Researcher: The target is a nucleotidyltransferase family protein from Faecalicoccus: MNKSKQIYTLDEIKQIASSVFSQYPTIQSAYLFGSYARCEATPNSDLDFLIQLVDDEFITLKKSFIVDVDLEDAFHKQVDVLTNRDLLKLRSKNIEREMILIYESLSDE

The starting nanobody, numbered sequentially, is: QVQLQESGGGLVQAGGSLRLSCAASGRTDGILLIGWFRQAPGKEREFVAAIEWRGGSTNYADSVKGRFTISRDNAKNTVYLQMNSLKPEDTAVYYCAAHNRPPGQPARTYWGQGTQVTVSS

Structure prediction before any mutation:
């Protein structure tokens, strides 16, 4: 897979990521963190997302795998994905301070 | 870091069989699944099959169920895709991918370079 050297804007990230996340009803919301959230991204920077699942639902390994692949295909960049459960285990205050809401599910039916 | 090397692709007639291999090396202790995706010219990449690294649970795309079998050899850190009853529609570049989550780190996917499978009618 060819990696893009593009540095995405926040609006581009929201638009592209929403097209992916909206395909997965179990994803309630998503946040951007890392160098993109800190406005420090370079052409080689990964995209870092934190996803929150509906009603603390567990994401299956297959779904986690496919979501990661779909994001990589949409952005042409390496993507890192955390869940809210992963964030609790990491105990990272930096992620909580810098994270930016980029996607929220419109419907829960 | 995980490195993946595919092998076993080639040209085969419809109805034939091929076996793809994906050898994993590097820091493999965080691997949760290894699987296969494929991409035909002009199409989006699609999921084919995956196997859980520890439990051996398998999953298949509907289009390949009953024809393809994914398996693993733990001693060799290698995953196999046995492809039987091949159809021209199976023609694609097949990519091995590892879904990896080292302790305390985000999930990340590592990719091989791909191997061409061509099924002639």
């Amino acid at each position: 897979m060819n990696k893009s050297k593009q540095i995405y804007t926040l609006d581009e990230i929201k638009q592209i990521a929403s097209s992916v996340f909206s395909q997965y009803p179990t994803i309630q919301s998503a946040y951007l963190f890392g160098s993109y959230a800190r406005c420090e991204a370079t052409p080689n920077s990964d995209l870092d997302f934190l996803i929150q699942l509906v009603d603390d639902e567990f994401i299956t390994l297959k779904k986690s795998f496919i979501v990661d692949v779909d994001l990589e295909d949409a952005f042409h960049k390496q993507v890192d994905v955390l869940t809210n459960r992963d964030l609790l285990k990491l105990r990272s205050k930096n992620i909580e301070r810098e994270m930016i809401l980029i996607y929220e599910s419109l419907s829960d039916e | 870091q995980v490195q993946l090397q595919e092998s076993g692709g080639g040209l085969v007639q419809a109805g034939g069989s091929l076996r793809l291999s994906c050898a994993a090396s590097g820091r493999t202790d965080g691997i949760l699944l290894i699987g296969w995706f494929r991409q035909a010219p002009g199409k989006e990449r699609e999921f084919v099959a995956a196997i859980e690294w520890r439990g051996g649970s398998t999953n298949y795309a509907d289009s390949v169920k009953g024809r393809f079998t994914i398996s693993r050899d733990n001693a060799k850190n290698t995953v196999y895709l046995q492809m039987n009853s091949l159809k021209p529609e199976d023609t694609a570049v097949y990519y091995c991918a590892a879904h990896n989550r080292p302790p305390g780190q985000p999930a990340r996917t590592y990719w091989g370079q791909g191997t061409q499978v061509t099924v002639s009618s």

Modeller: All structures and binding outcomes here are computed, with no experimental backing.

Researcher: What are binder replacements N59→S, G104→D and R108→H likely to do to binding? N59 touches target K62, G104 grazes L90, and R108 forms salt bridges with D46 and D80.

Modeller: Likely diminish it, so the start remains the working design. H108 loses both salt bridges, probably because histidine is shorter and mostly uncharged. The backbone hydrogen bond from binder A107 to target V81 also goes.

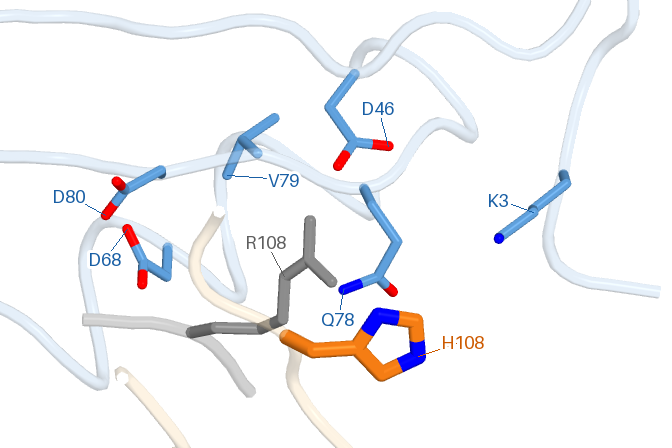
R108→H near target D46 and D80, with the old side chain gray, the new orange and target residues blue. In every panel, a dashed line is a polar contact in that particular model; the discussion ignores those that don't recur across predictions.

Researcher: Beneficial, detrimental or neutral: I34→R, P106→A and T109→W? I34 grazes target F65, P106 rests on D80 and L82, and T109 hydrogen-bonds to D68 and Q78.

Modeller: Predicted to be very detrimental, with no reliable binding pose. Tryptophan may crowd the target helix, or arginine may disturb the nanobody's core.

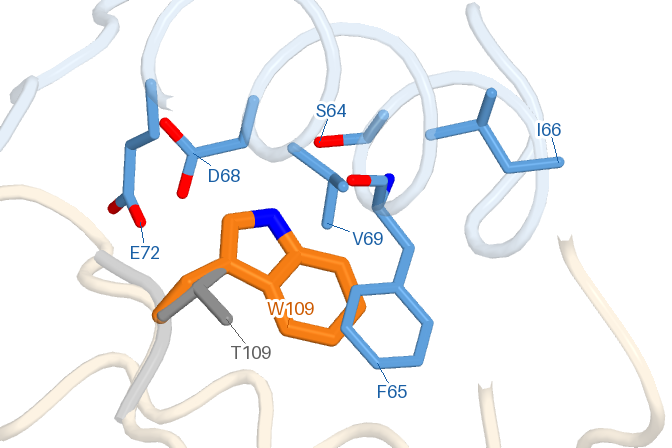
T109→W overlaid on the earlier pose, near target F65, D68 and V69.

Researcher: Good or bad for binding: L32→Y, G35→N and R101→D? L32 touches target L61, G35 grazes F65, and R101 pairs with D86.

Modeller: Very bad, by prediction, and no dependable complex emerges. D101 would face another acid, and N35 may lack room.

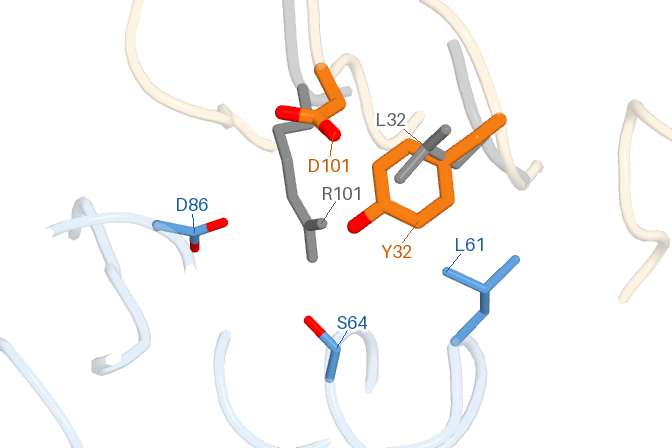
R101→D and L32→Y overlaid on the earlier pose, near target D86 and L61.

Researcher: Would L33→Q, N59→D and G104→L bind weaker or stronger? L33 lies against target L61 and F65, N59 against K62, and G104 skims L90.

Modeller: Stronger, most likely, and this becomes the working design. Q33 adds a hydrogen bond to target L61's backbone, D59 gains a salt bridge with K62, and L104 settles against L90. Any of these could outweigh binder H99's lost hydrogen bond to target S64.

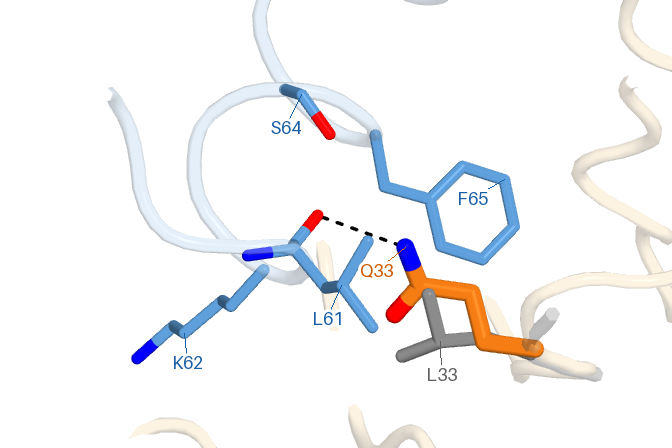
L33→Q beside target L61, K62 and F65.

Researcher: What should Q33→M, L104→G and T109→V do? Q33 and L104 make those new contacts, while T109 has a backbone hydrogen bond to target Q78.

Modeller: Likely enhance binding, so all three enter the working design. M33 spans target L61, K62 and F65, while V109 meets F65, D68 and V69. Nonpolar side chains plausibly suit this largely hydrophobic helix face, and the leucine at binder position 104 appears dispensable.

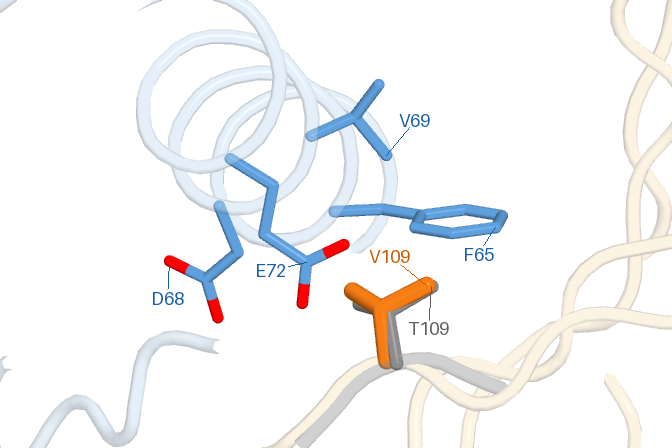
T109→V beside target F65, D68 and V69.

Researcher: How would you label G35→E, R108→H and V109→F? G35 skims target F65, R108 pairs with D46 and D80, and V109 sits on the helix.

Modeller: Strongly detrimental in the prediction, which finds no trustworthy pose. Burying an acid, losing salt bridges and crowding the helix are all possible causes.

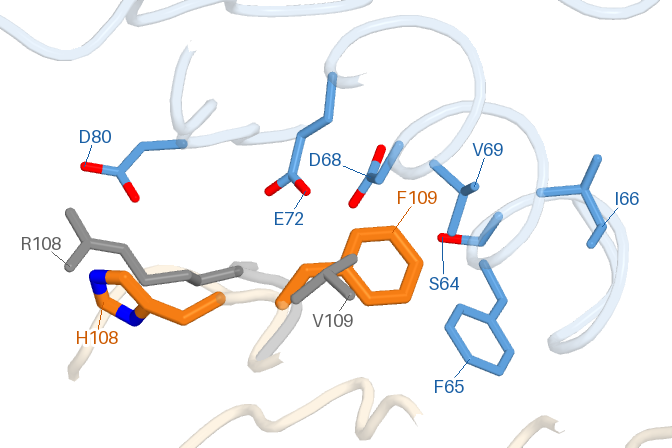
V109→F and R108→H overlaid on the earlier pose, near target F65, V69 and D80.

Researcher: Are P106→Q, A107→I and V109→P good or bad? P106 touches target D80 and L82, A107 bonds to V81's backbone, and V109 covers F65, D68 and V69.

Modeller: Predicted to be very bad. Q106 loses target L82, I107 loses the V81 bond, and P109 trades F65 for E72. CDR3 seems to slip from the target's strand.

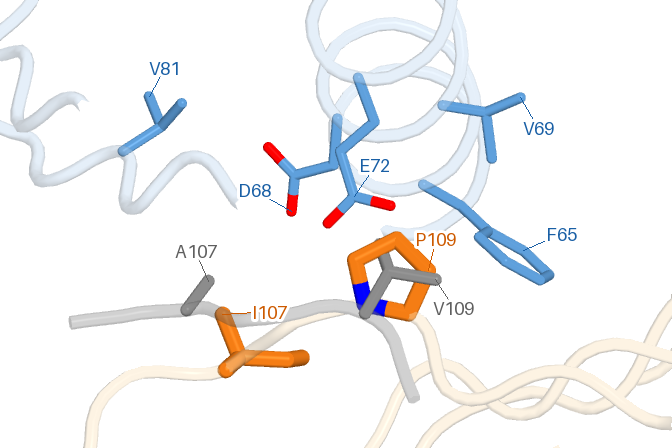
V109→P and A107→I near target F65, V69 and V81.

Researcher: Weaker or stronger with D59→E, G104→D and P106→D? D59 pairs with target K62, G104 brushes L90, and P106 lies on D80 and L82.

Modeller: Much weaker, most likely. E59 loses the salt bridge despite keeping its charge, and D104 makes no lasting contact. D106 sits near target D48 and D80, where repulsion may explain the loss of the neighbouring V81 backbone bond.

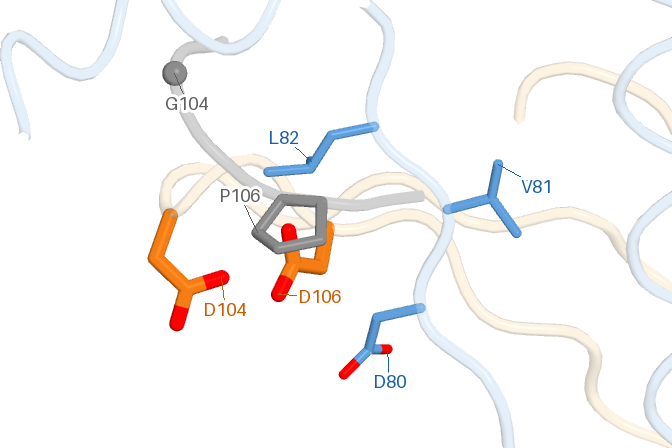
P106→D and G104→D near target D80, V81 and L82.

Researcher: What is the likely effect of G35→V, A98→P and R101→F? G35 and A98 graze target F65, and R101 pairs with D86.

Modeller: A large predicted loss, with a shifted pose. F101 touches target D86 and L90 without the salt bridge. V35 now presses on F65 while binder M33 and A50 lose it, suggesting that added bulk displaces that ring.

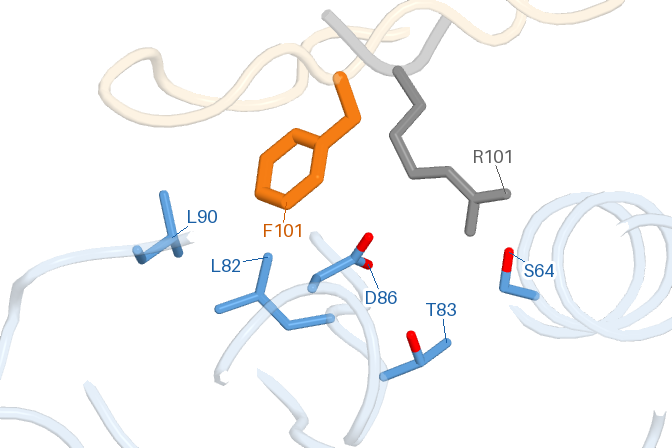
R101→F beside target D86 and L90.

Researcher: Choose a label for A97→S, R101→D and G104→H. A97 touches target F65, R101 pairs with D86, and G104 skims L90.

Modeller: Highly detrimental, as modelled. S97 keeps its contact, but H104 finds no stable partner and D101 approaches target D86. Repulsion may move the loop, since binder P106 leaves target D80 and L82.

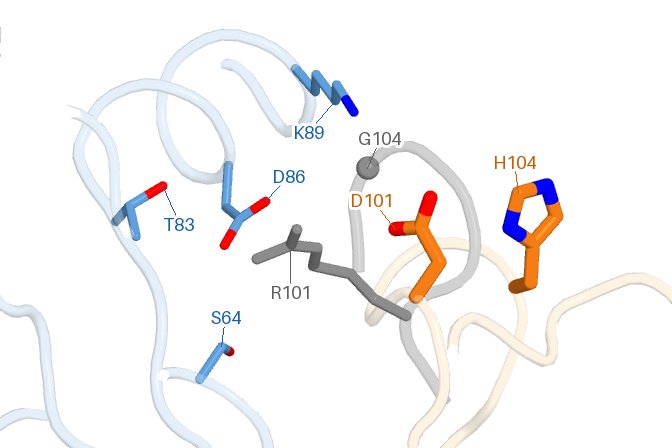
R101→D and G104→H near target D86 and K89.

Researcher: Good or bad: R101→Y, A107→F and R108→H? R101 pairs with target D86, A107 bonds to V81, and R108 pairs with D46 and D80.

Modeller: Very bad, the prediction says. F107 keeps its backbone bond, but Y101 and H108 offer only hydrogen bonds to target D86 and D80. Losing all these salt bridges, along with binder H99's hold on target D68, probably contributes.

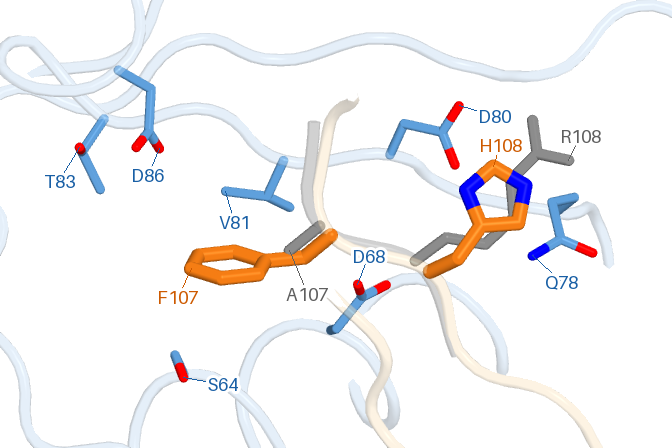
A107→F and R108→H near target D68, D80 and V81.

Researcher: Would L32→V, D59→V and R108→S bind weaker or stronger? L32 touches target L61, D59 pairs with K62, and R108 with D46 and D80.

Modeller: Weaker, most likely. V32 no longer holds target L61, V59 touches K62 without a complementary charge, and S108 hardly reaches the strand. Both reach and charge seem to matter.

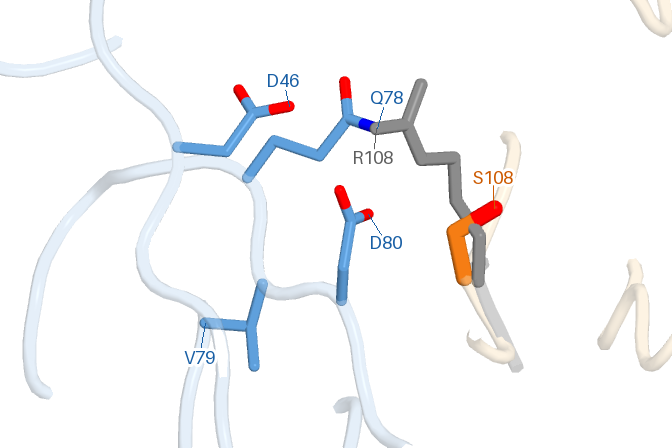
R108→S near target D46, Q78 and D80.

Researcher: What might L32→P, G35→N and V109→I do? L32 meets target L61, G35 brushes F65, and V109 covers F65, D68 and V69.

Modeller: Likely diminish binding greatly, leaving no credible pose. Proline could distort CDR1, and N35 again adds bulk beside target F65, so the modest change to isoleucine cannot be judged separately.

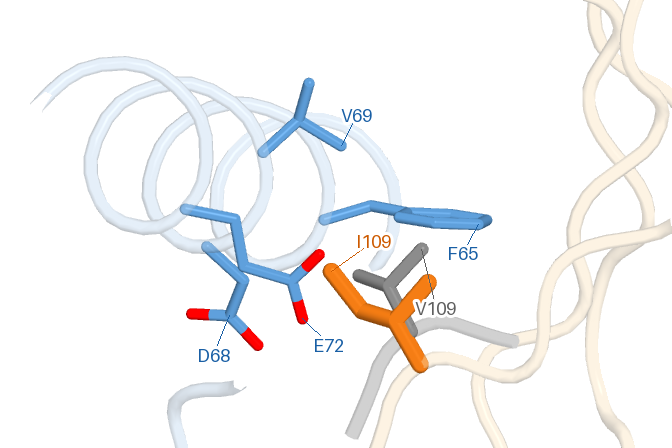
V109→I beside target F65, D68 and V69.

Researcher: Which label fits L32→M, A98→F and R108→V? L32 touches target L61, A98 grazes F65, and R108 pairs with D46 and D80.

Modeller: Severely detrimental, by prediction. M32 keeps target L61, but V108 retains only Q78 and loses the salt bridges. F98 makes no steady contact, so any harm it does may come through the loop's shape.

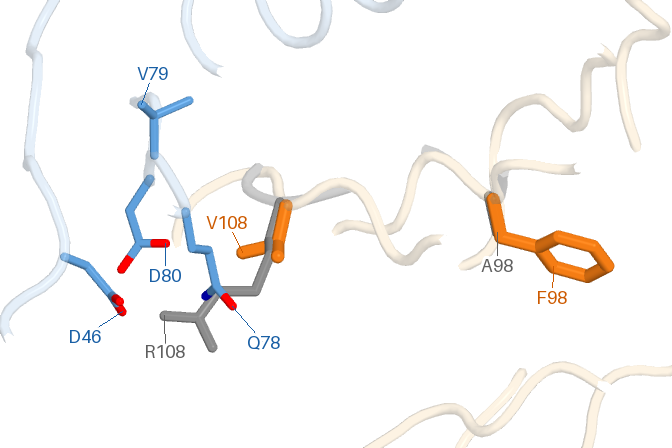
R108→V and A98→F, with target D46, Q78 and D80.

Researcher: Good or bad for binding: R101→P, Q105→H and V109→N? R101 pairs with target D86, Q105 skims L82, and V109 covers F65, D68 and V69.

Modeller: Predicted to be very bad. P101 loses its partner and H105 only brushes target L90. N109 hydrogen-bonds to F65's backbone but gives up V69, and the V81 backbone bond disappears. Proline may be reshaping CDR3.

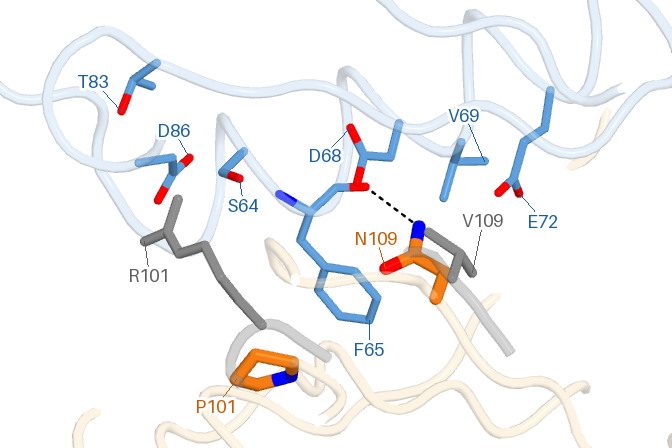
V109→N and R101→P near target F65, V69 and D86.

Researcher: Weaker or stronger with G55→S, R101→Q and A107→T? G55 has no regular partner, R101 pairs with target D86, and A107 bonds to V81's backbone.

Modeller: Stronger, most likely, making this the working design. T107 keeps its backbone bond and adds hydrogen bonds to target D68 and V81, plausibly tying helix and strand to the loop. Q101 hydrogen-bonds to D86, so a salt bridge there appears unnecessary. S55 stays clear of the target.

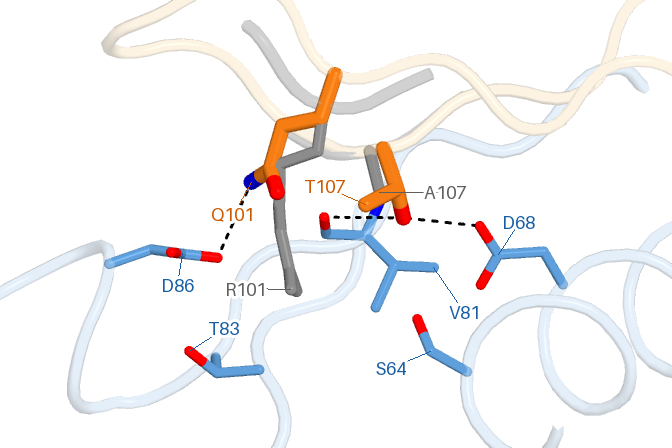
A107→T and R101→Q beside target D68, V81 and D86.

Researcher: What are A97→R, G104→W and T107→Q likely to do? A97 touches target F65, G104 grazes L90, and T107 bonds to D68 and V81.

Modeller: Likely diminish binding sharply, with no convincing pose. Arginine probably cannot fit beside target F65, and glutamine may not reproduce threonine's short-range bonds.

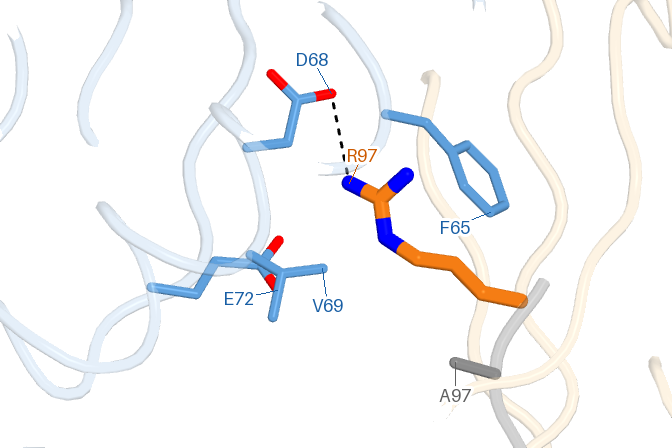
A97→R near target F65, D68 and V69.

Researcher: Which design is best overall?

Modeller: The one carrying L33→M, G55→S, N59→D, R101→Q, A107→T and T109→V, predicted to bind far better than the start through a confidently modelled interface: QVQLQESGGGLVQAGGSLRLSCAASGRTDGILMIGWFRQAPGKEREFVAAIEWRSGSTDYADSVKGRFTISRDNAKNTVYLQMNSLKPEDTAVYYCAAHNQPPGQPTRVYWGQGTQVTVSS

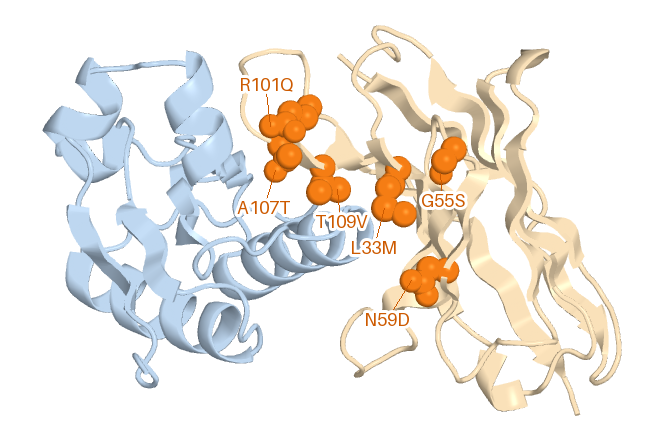
The final complex, with the target pale blue, the binder pale orange and changed side chains as orange spheres.

Researcher: What does this target want from a binder?

Modeller: The predictions favor nonpolar cover for target L61, F65, I66 and V69, supplied by binder L32, M33, F37, F47, A97, V109 and W111. Around that patch they favor complementary charges: binder D59 for target K62, R45 for D73, and R108 for D46 and D80. In CDR3, they favor P106 against the target strand, a small hydrogen-bonding T107 for target V81 and D68, H99 for D68, and a donor such as Q101 for D86.

They disfavor acids at binder positions 101 and 106, losing R108, enlarging G35, and bulky residues at 97 or 109. Because replacements always come in groups, each of these preferences is an inference.